Engineer: The binder, a nanobody, covers a patch of bacterial acylphosphatase formed by parts of two helices, a strand and the neighbouring loops.

The target is MADIRAHIVVSGRVQGVGFRYFVRSTAKNLGLKGWVKNKVNGDVEIVAEGIEGMINELIKMLPVGNTMARVTDIHVTKEKCKYEFEDFSITF

The starting binder is QVQLQESGGGLVQAGGSLRLSCAASGNSSALRLMGWYRQAPGKEREFVAAINITGVAAYADSVKGRFTISRDNAKNTVYLQMNSLKPEDTAVYYCASSFGKYWGQGTQVTVSS

Backbone model:
């Protein structure tokens, strides 16, 4: 079990429903660093660094943690942690 | 500023149990995620367990089922209950916060065969 970096793309009705704020709040509580943003194609993109078990917990929350959103797909790529971030932010 | 103070280390026979404590103070955002790392002689420091402010826990594969992390948010204290200890668990155990950004001074755990 090691520190990892995850690139996560969430598809569905995930923009305009407070989803990015839900992601930021959840990630902060899990001690994760990185960012979340809306993509032009309607997806939400997340880059998160932290303990793998906490990243897995974020991923479990994505489809169910915001009642206004409807998640249809989640794509995850895990890679070596780069320790790039000091906080977790919403970017544009 | 974060201050972390470990206690509860010692010598125990294989199969035994120990409970580590970590008292924490400092910036509340830095204390949202707290946990334990360990370092055995001649080895790199490795992750053991972490717990967030709402009680979500993660464990290294090597300790799952034997170790339990918990926290008391009122006291800003994190505990590591270590059961079924093995000689391989011998290490200095460090309390850590904020994804390993802050560290305590460590407490020695020695498991005799």
């Amino acid at each position: 079990m090691a520190d990892i970096r995850a690139h996560i793309v969430v598809s569905g009705r995930v923009q305009g429903v407070g989803f990015r704020y839900f992601v930021r709040s959840t990630a902060k509580n899990l001690g994760l660093k990185g960012w979340v943003k809306n993509k032009v194609n309607g997806d939400v993109e997340i880059v998160a660094e932290g303990i793998e078990g906490m990243i897995n917990e974020l991923i479990k929350m994505l489809p169910v943690g915001n009642t206004m959103a409807r998640v249809t797909d989640i794509h995850v790529t895990k890679e070596k942690c780069k320790y790039e971030f000091e906080d977790f932010s919403i970017t544009f | 500023q974060v201050q972390l103070q470990e206690s509860g280390g010692g010598l125990v026979q294989a199969g035994g149990s120990l409970r580590l404590s970590c008292a924490a103070s400092g910036n509340s955002s830095a204390l949202r995620l707290m946990g334990w790392y360990r370092q055995a002689p001649g080895k790199e420091r490795e992750f053991v367990a972490a717990i967030n402010i709402t009680g979500v826990a993660a464990y290294a594969d090597s300790v799952k089922g034997r170790f339990t992390i918990s926290r008391d948010n009122a006291k800003n204290t994190v505990y590591l209950q270590m059961n079924s200890l093995k000689p391989e668990d011998t290490a200095v155990y460090y309390c850590a916060s904020s994804f390993g950004k802050y560290w305590g001074q460590g407490t020695q755990v020695t498991v005799s065969s």

Analyst: All structures and binding changes here are computed, with nothing measured. Numbering runs sequentially along each chain, without an antibody scheme. Every mutation is in the binder, and each mutant is made from and compared with the incumbent, the best design so far.

Engineer: What is your verdict on Arg32Gln with Ala50Ile: help, hindrance or neither?

Analyst: A large predicted hindrance. Arg32 in CDR1 hydrogen-bonds to target Asn29, and Ala50 in CDR2 grazes target Ile51 and Met54. The mutant has no reliable pose, and either mutation could be responsible.

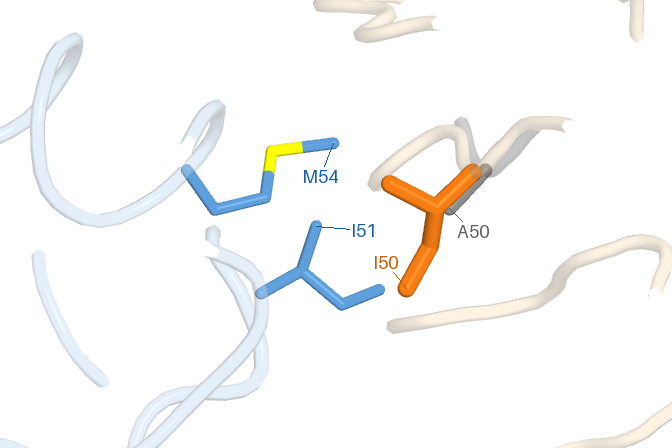
Ala50Ile overlaid on the earlier pose near target Ile51 and Met54, with the old side chain gray, the new one orange and target residues blue. Here and below, any dashes link polar atoms that lie close in one sampled model; some don't hold up in repeat predictions, and the text doesn't count them.

Engineer: True or false: Asn52Ala with Lys101Arg boosts affinity.

Analyst: True, predicted affinity rises. In CDR2, Ala52 gives up asparagine's hydrogen bond to the target's Asn29 backbone and packs against Leu30 and Met54, while binder Ile53 settles against Asn29. In CDR3, Arg101 forms a salt bridge with target Glu86, which lysine only brushed. Either mutation may be helping, and both carry forward.

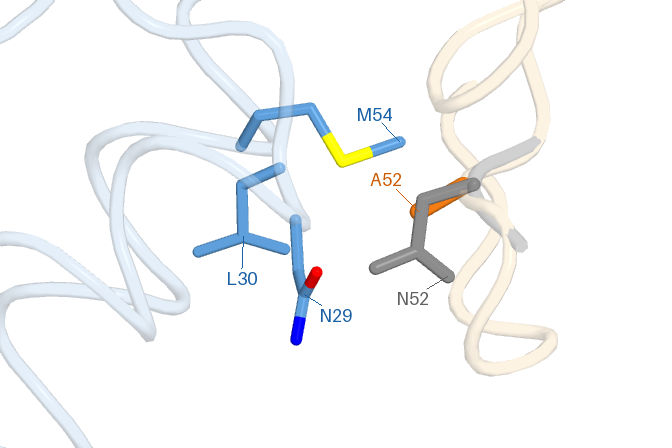
Asn52Ala beside target Asn29, Leu30 and Met54.

Engineer: Do Arg32Lys, Ile51Val and Phe99Ser together compromise binding?

Analyst: No, they are a predicted improvement, and all three stay. Lys32 keeps the hydrogen bond to target Asn29, and binder Val51 skims target Met54 as isoleucine did. In CDR3, Ser99 surrenders phenylalanine's packing against target Asp3, Glu49, Gly50, Ile51 and Tyr83 for a few glancing contacts. The contacts don't explain the gain.

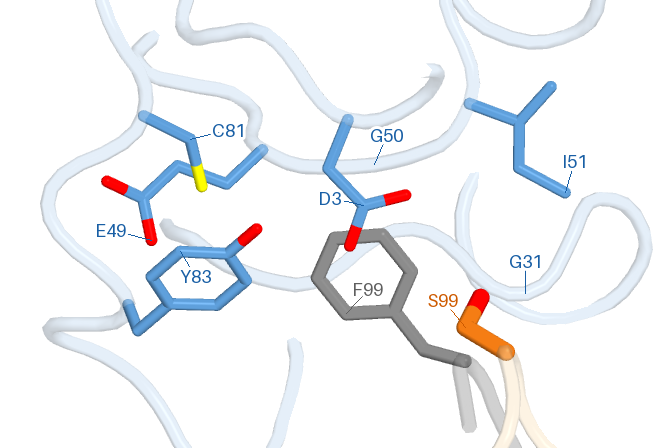
Phe99Ser near target Asp3, Glu49, Gly50, Ile51 and Tyr83.

Engineer: Would Ile53Asn make the binder better?

Analyst: Probably not; it looks far worse in the prediction. Isoleucine rests against target Asn29, asparagine hardly reaches it, and binder Ala52 loses its packing on target Met54. The hydrophobic side chain may steady this stretch of CDR2.

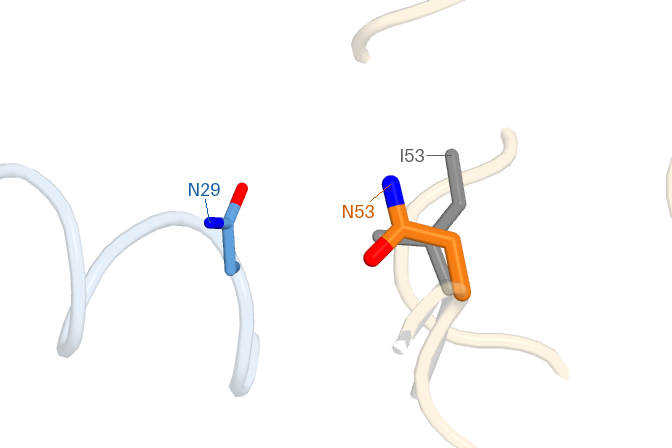
Ile53Asn beside target Asn29.

Engineer: How do you judge Ala50Gly, Val56Ser and Ser98Thr together?

Analyst: As a major hindrance, with no dependable pose predicted. In the incumbent, Val56 of CDR2 leans on target Glu57, and Ser98 of CDR3 brushes target Lys33. Trimming nonpolar surface at 50 and 56 may hurt, but no single mutation can be blamed.

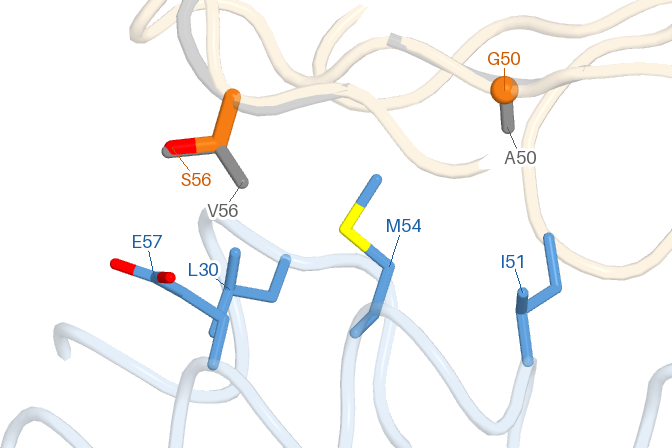
Val56Ser and Ala50Gly overlaid on the earlier pose near target Leu30, Ile51, Met54 and Glu57.

Engineer: True or false: Leu33Phe, Ala52Glu and Ala58Pro raise affinity.

Analyst: False; expected affinity falls sharply, and the pose becomes uncertain. Leu33 in CDR1 normally packs against target Leu30, Gly31 and Met54, with Ala52 sharing that patch and Ala58 of CDR2 lying against target Gly53. Added bulk, a buried charge or a constrained backbone could each interfere.

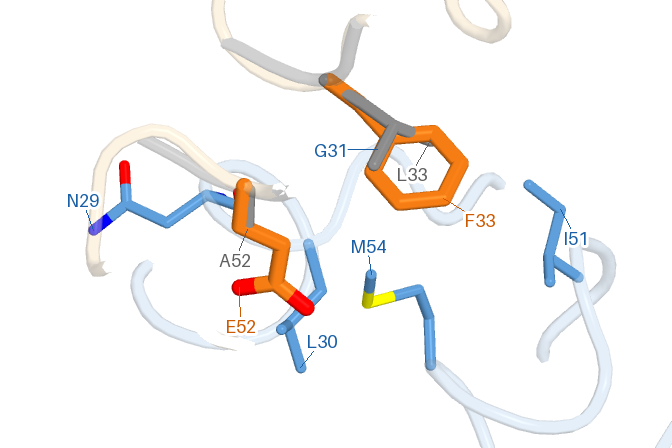
Leu33Phe and Ala52Glu overlaid on the earlier pose near target Leu30, Gly31 and Met54.

Engineer: Do Leu33Gly, Ala50Ser and Ala52Asn set binding back?

Analyst: Yes, severely, in the prediction, which finds no convincing pose. All three reduce nonpolar surface facing target Met54. The starting binder docks with Asn52, so I suspect the other two more.

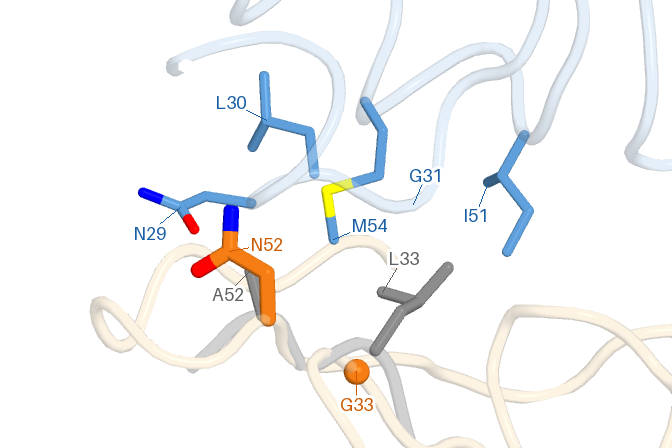
Ala52Asn and Leu33Gly overlaid on the earlier pose near target Asn29, Leu30, Gly31 and Met54.

Engineer: Would Ala50Leu alone improve things?

Analyst: Probably not; it is predicted to be much worse, without a trustworthy pose. Alanine's light contact with target Ile51 and Met54 may look like spare room, but leucine seems too large for it.

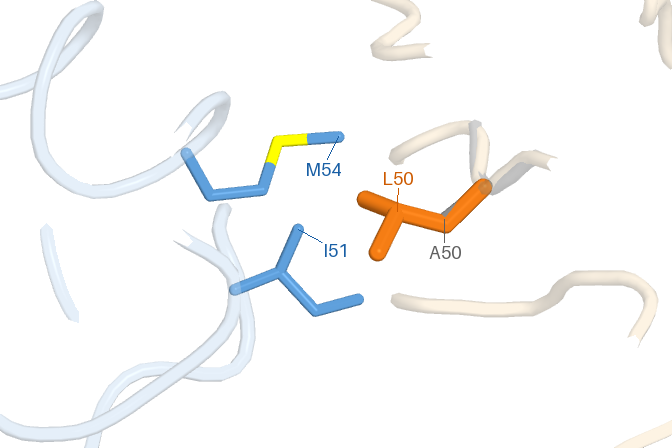
Ala50Leu overlaid on the earlier pose near target Ile51 and Met54.

Engineer: Are Ala50Ser and Val51Thr a help, a hindrance or neither?

Analyst: A large computed hindrance, leaving the pose unresolved. Both original residues graze target Met54, and both replacements bring a hydroxyl. That may be costly beside a greasy surface, though the two effects can't be separated.

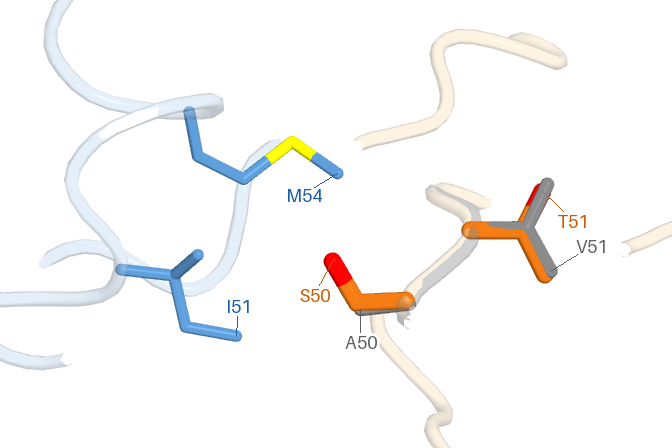
Ala50Ser and Val51Thr overlaid on the earlier pose near target Ile51 and Met54.

Engineer: True or false: Ala50Ile by itself strengthens binding.

Analyst: False; predicted binding drops steeply, and no firm pose emerges. Like leucine, isoleucine probably crowds target Ile51 and Met54, which could also account for the first mutant's result.

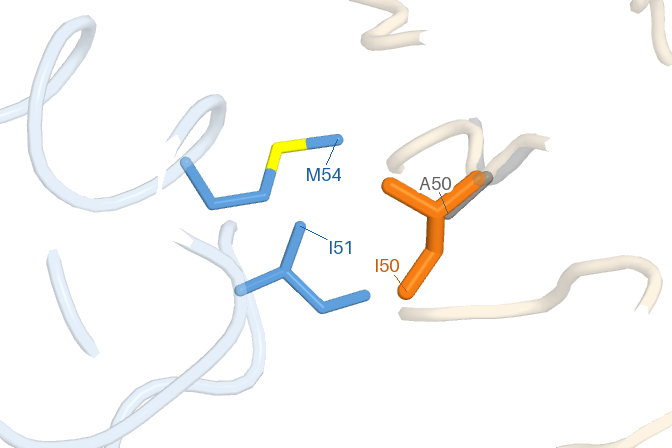
Ala50Ile alone, overlaid on the earlier pose near target Ile51 and Met54.

Engineer: Does Ile53Thr compromise binding?

Analyst: Yes, heavily, according to the prediction. Isoleucine's packing on target Asn29 gives way to no lasting contact. Threonine keeps the branching but, like asparagine, is smaller and more polar, so nonpolar reach seems to matter.

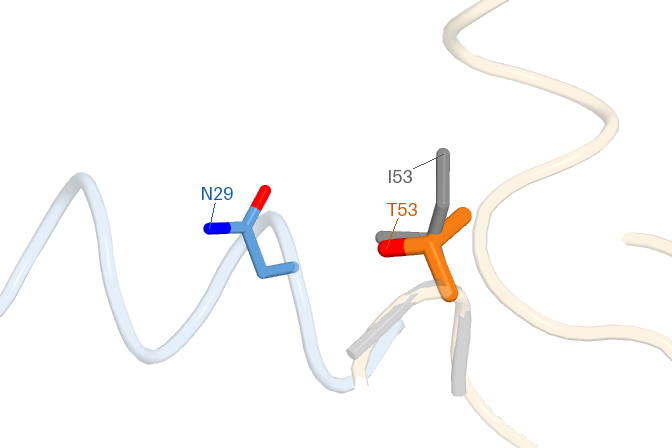
Ile53Thr beside target Asn29.

Engineer: Would Lys32Tyr, Val51Ile and Ala52Pro make a better binder?

Analyst: Probably not; the modelled result is far worse, with no reliable pose. Tyrosine may disrupt lysine's hydrogen bond to target Asn29, or proline may distort the loop against target Leu30 and Met54. Binder Ile51 is less suspect, since earlier incumbents carry it.

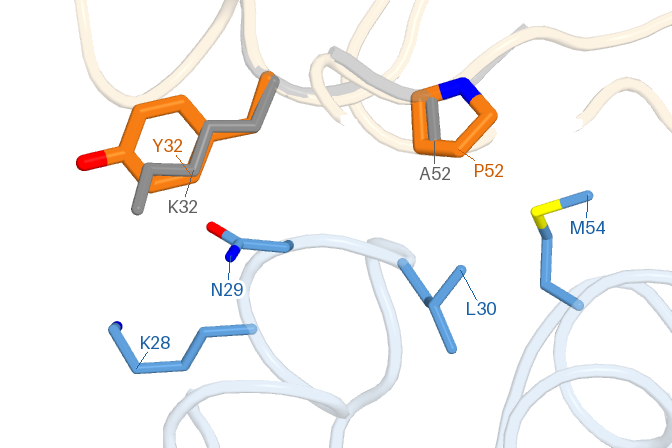
Ala52Pro and Lys32Tyr near target Lys28, Asn29, Leu30 and Met54.

Engineer: What is your verdict on Lys32Arg, Ala50Pro and Ser98Tyr?

Analyst: A large predicted hindrance. Arg32 retains the hydrogen bond to target Asn29 and adds packing there, Pro50 presses more closely on target Ile51 and Met54, and Tyr98 loses serine's faint contact with target Lys33. Binder Val56 and Ala58 pick up target Met54 and Met1, respectively, while framework Phe47 loses target Ala2. These contacts don't explain so large a fall.

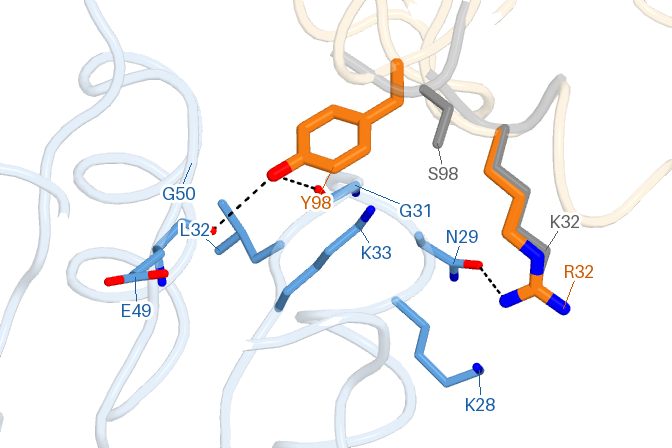
Lys32Arg and Ser98Tyr near target Lys28, Asn29, Lys33 and Glu49.

Engineer: True or false: Leu33Asp increases affinity.

Analyst: False; computed affinity plunges, and the pose is no longer credible. Leucine covers target Leu30, Gly31 and Met54, where a short, charged aspartate would probably lose water without finding a partner.

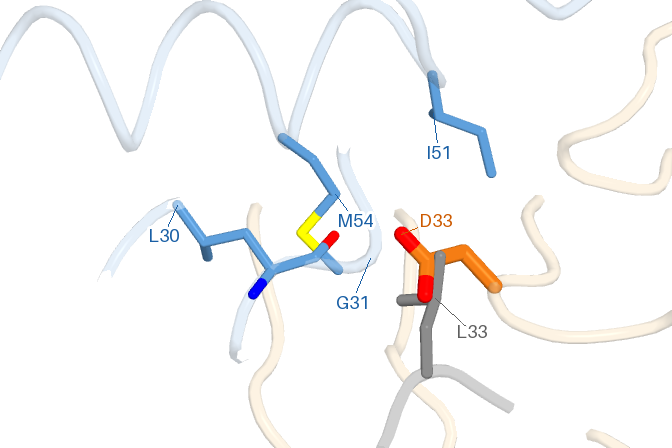
Leu33Asp overlaid on the earlier pose near target Leu30, Gly31, Ile51 and Met54.

Engineer: Does Ser98Ile weaken binding relative to the incumbent?

Analyst: No, it is a predicted improvement and carries forward. Ile98 only skims target Ile51, where serine skimmed Lys33, so the benefit looks indirect. Binder Ser99 gains a backbone hydrogen bond to target Lys33, Arg101 bonds to the backbone of target Phe85, and Val56 packs against target Met54. Isoleucine may seat CDR3 more favorably.

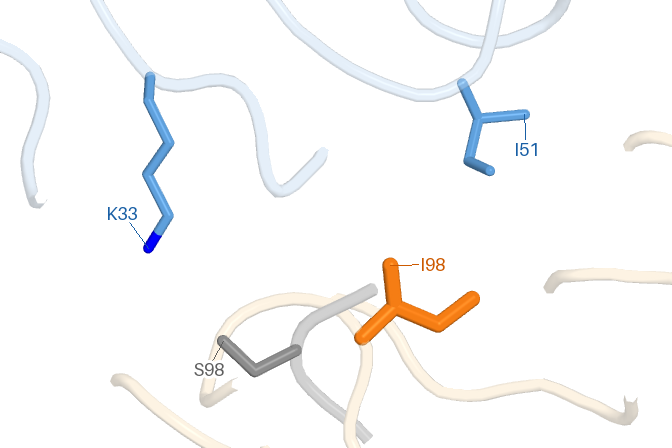
Ser98Ile near target Lys33 and Ile51.

Engineer: Would Arg101Asp make the binder better?

Analyst: Probably not; the prediction is worse. Arginine's hydrogen bond to the target's Phe85 backbone disappears, and aspartate finds no stable contact. It is short, cannot donate that bond and may be repelled by target Glu86.

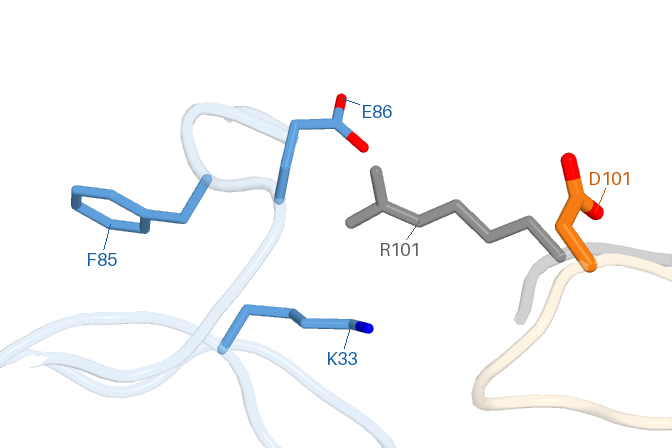
Arg101Asp near target Lys33, Phe85 and Glu86.

Engineer: Does Ala52Leu help, hinder or neither?

Analyst: It hinders greatly in the prediction, leaving no dependable pose. Alanine already fits against target Leu30 and Met54. The site accommodates the starting asparagine, but leucine's bulkier fork may not fit.

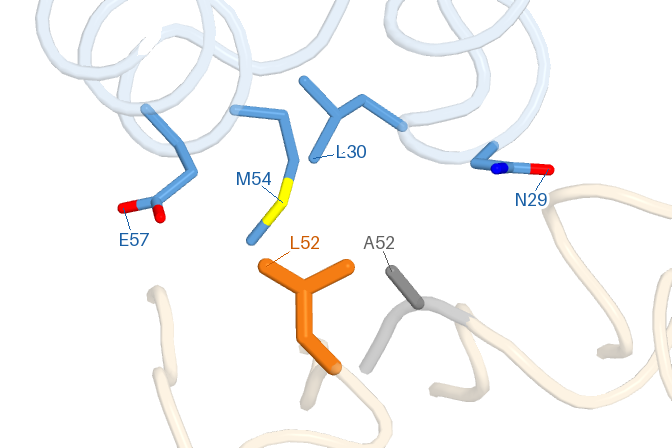
Ala52Leu overlaid on the earlier pose near target Asn29, Leu30, Met54 and Glu57.

Engineer: True or false: Ile53Val with Arg101Tyr boosts affinity.

Analyst: False; predicted affinity falls a long way. Val53 still packs against target Asn29, but binder Lys32 stops doing so. Tyr101 trades the hydrogen bond to target Phe85 for packing on target Lys33. That lost bond may contribute, though neither mutation is isolated.

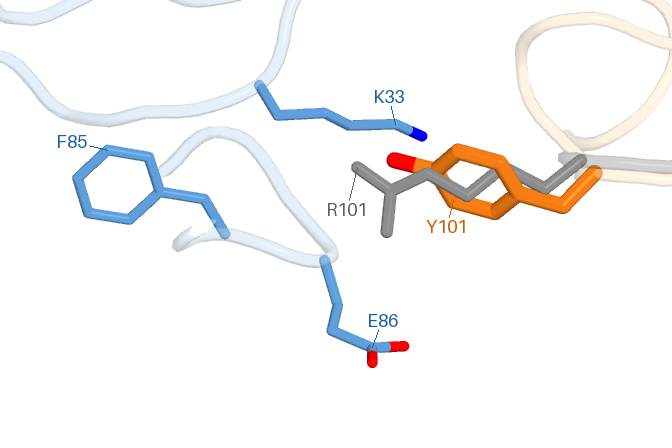
Arg101Tyr near target Lys33, Phe85 and Glu86.

Engineer: Which design comes out best overall?

Analyst: The one carrying Arg32Lys, Ile51Val, Asn52Ala, Ser98Ile, Phe99Ser and Lys101Arg. It is predicted to bind far better than the start, with a confidently modelled interface.

Its sequence is QVQLQESGGGLVQAGGSLRLSCAASGNSSALKLMGWYRQAPGKEREFVAAVAITGVAAYADSVKGRFTISRDNAKNTVYLQMNSLKPEDTAVYYCASISGRYWGQGTQVTVSS

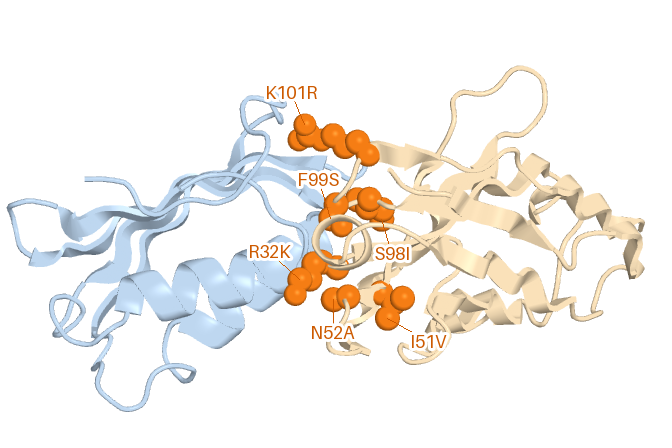
The final complex, with the target pale blue, the binder pale orange and side chains that differ from the start as orange spheres.

Engineer: So what does this target want from a binder?

Analyst: The predictions favor close nonpolar packing around target Leu30 and Met54, with leucine at binder position 33 and alanine at 50 and 52. Binder Phe47, Val56 and Ala58 extend that surface, though none is varied alone. At target Asn29, they favor isoleucine at binder position 53 and a long hydrogen-bond donor, lysine or arginine, at 32. In CDR3 they favor Ile98, alongside Ser99 bonding to target Lys33 and Arg101 reaching the target's Phe85 backbone. They argue against bulky aliphatic side chains at binder positions 50 and 52, small polar ones at 53, and a negative charge at 33 or 101.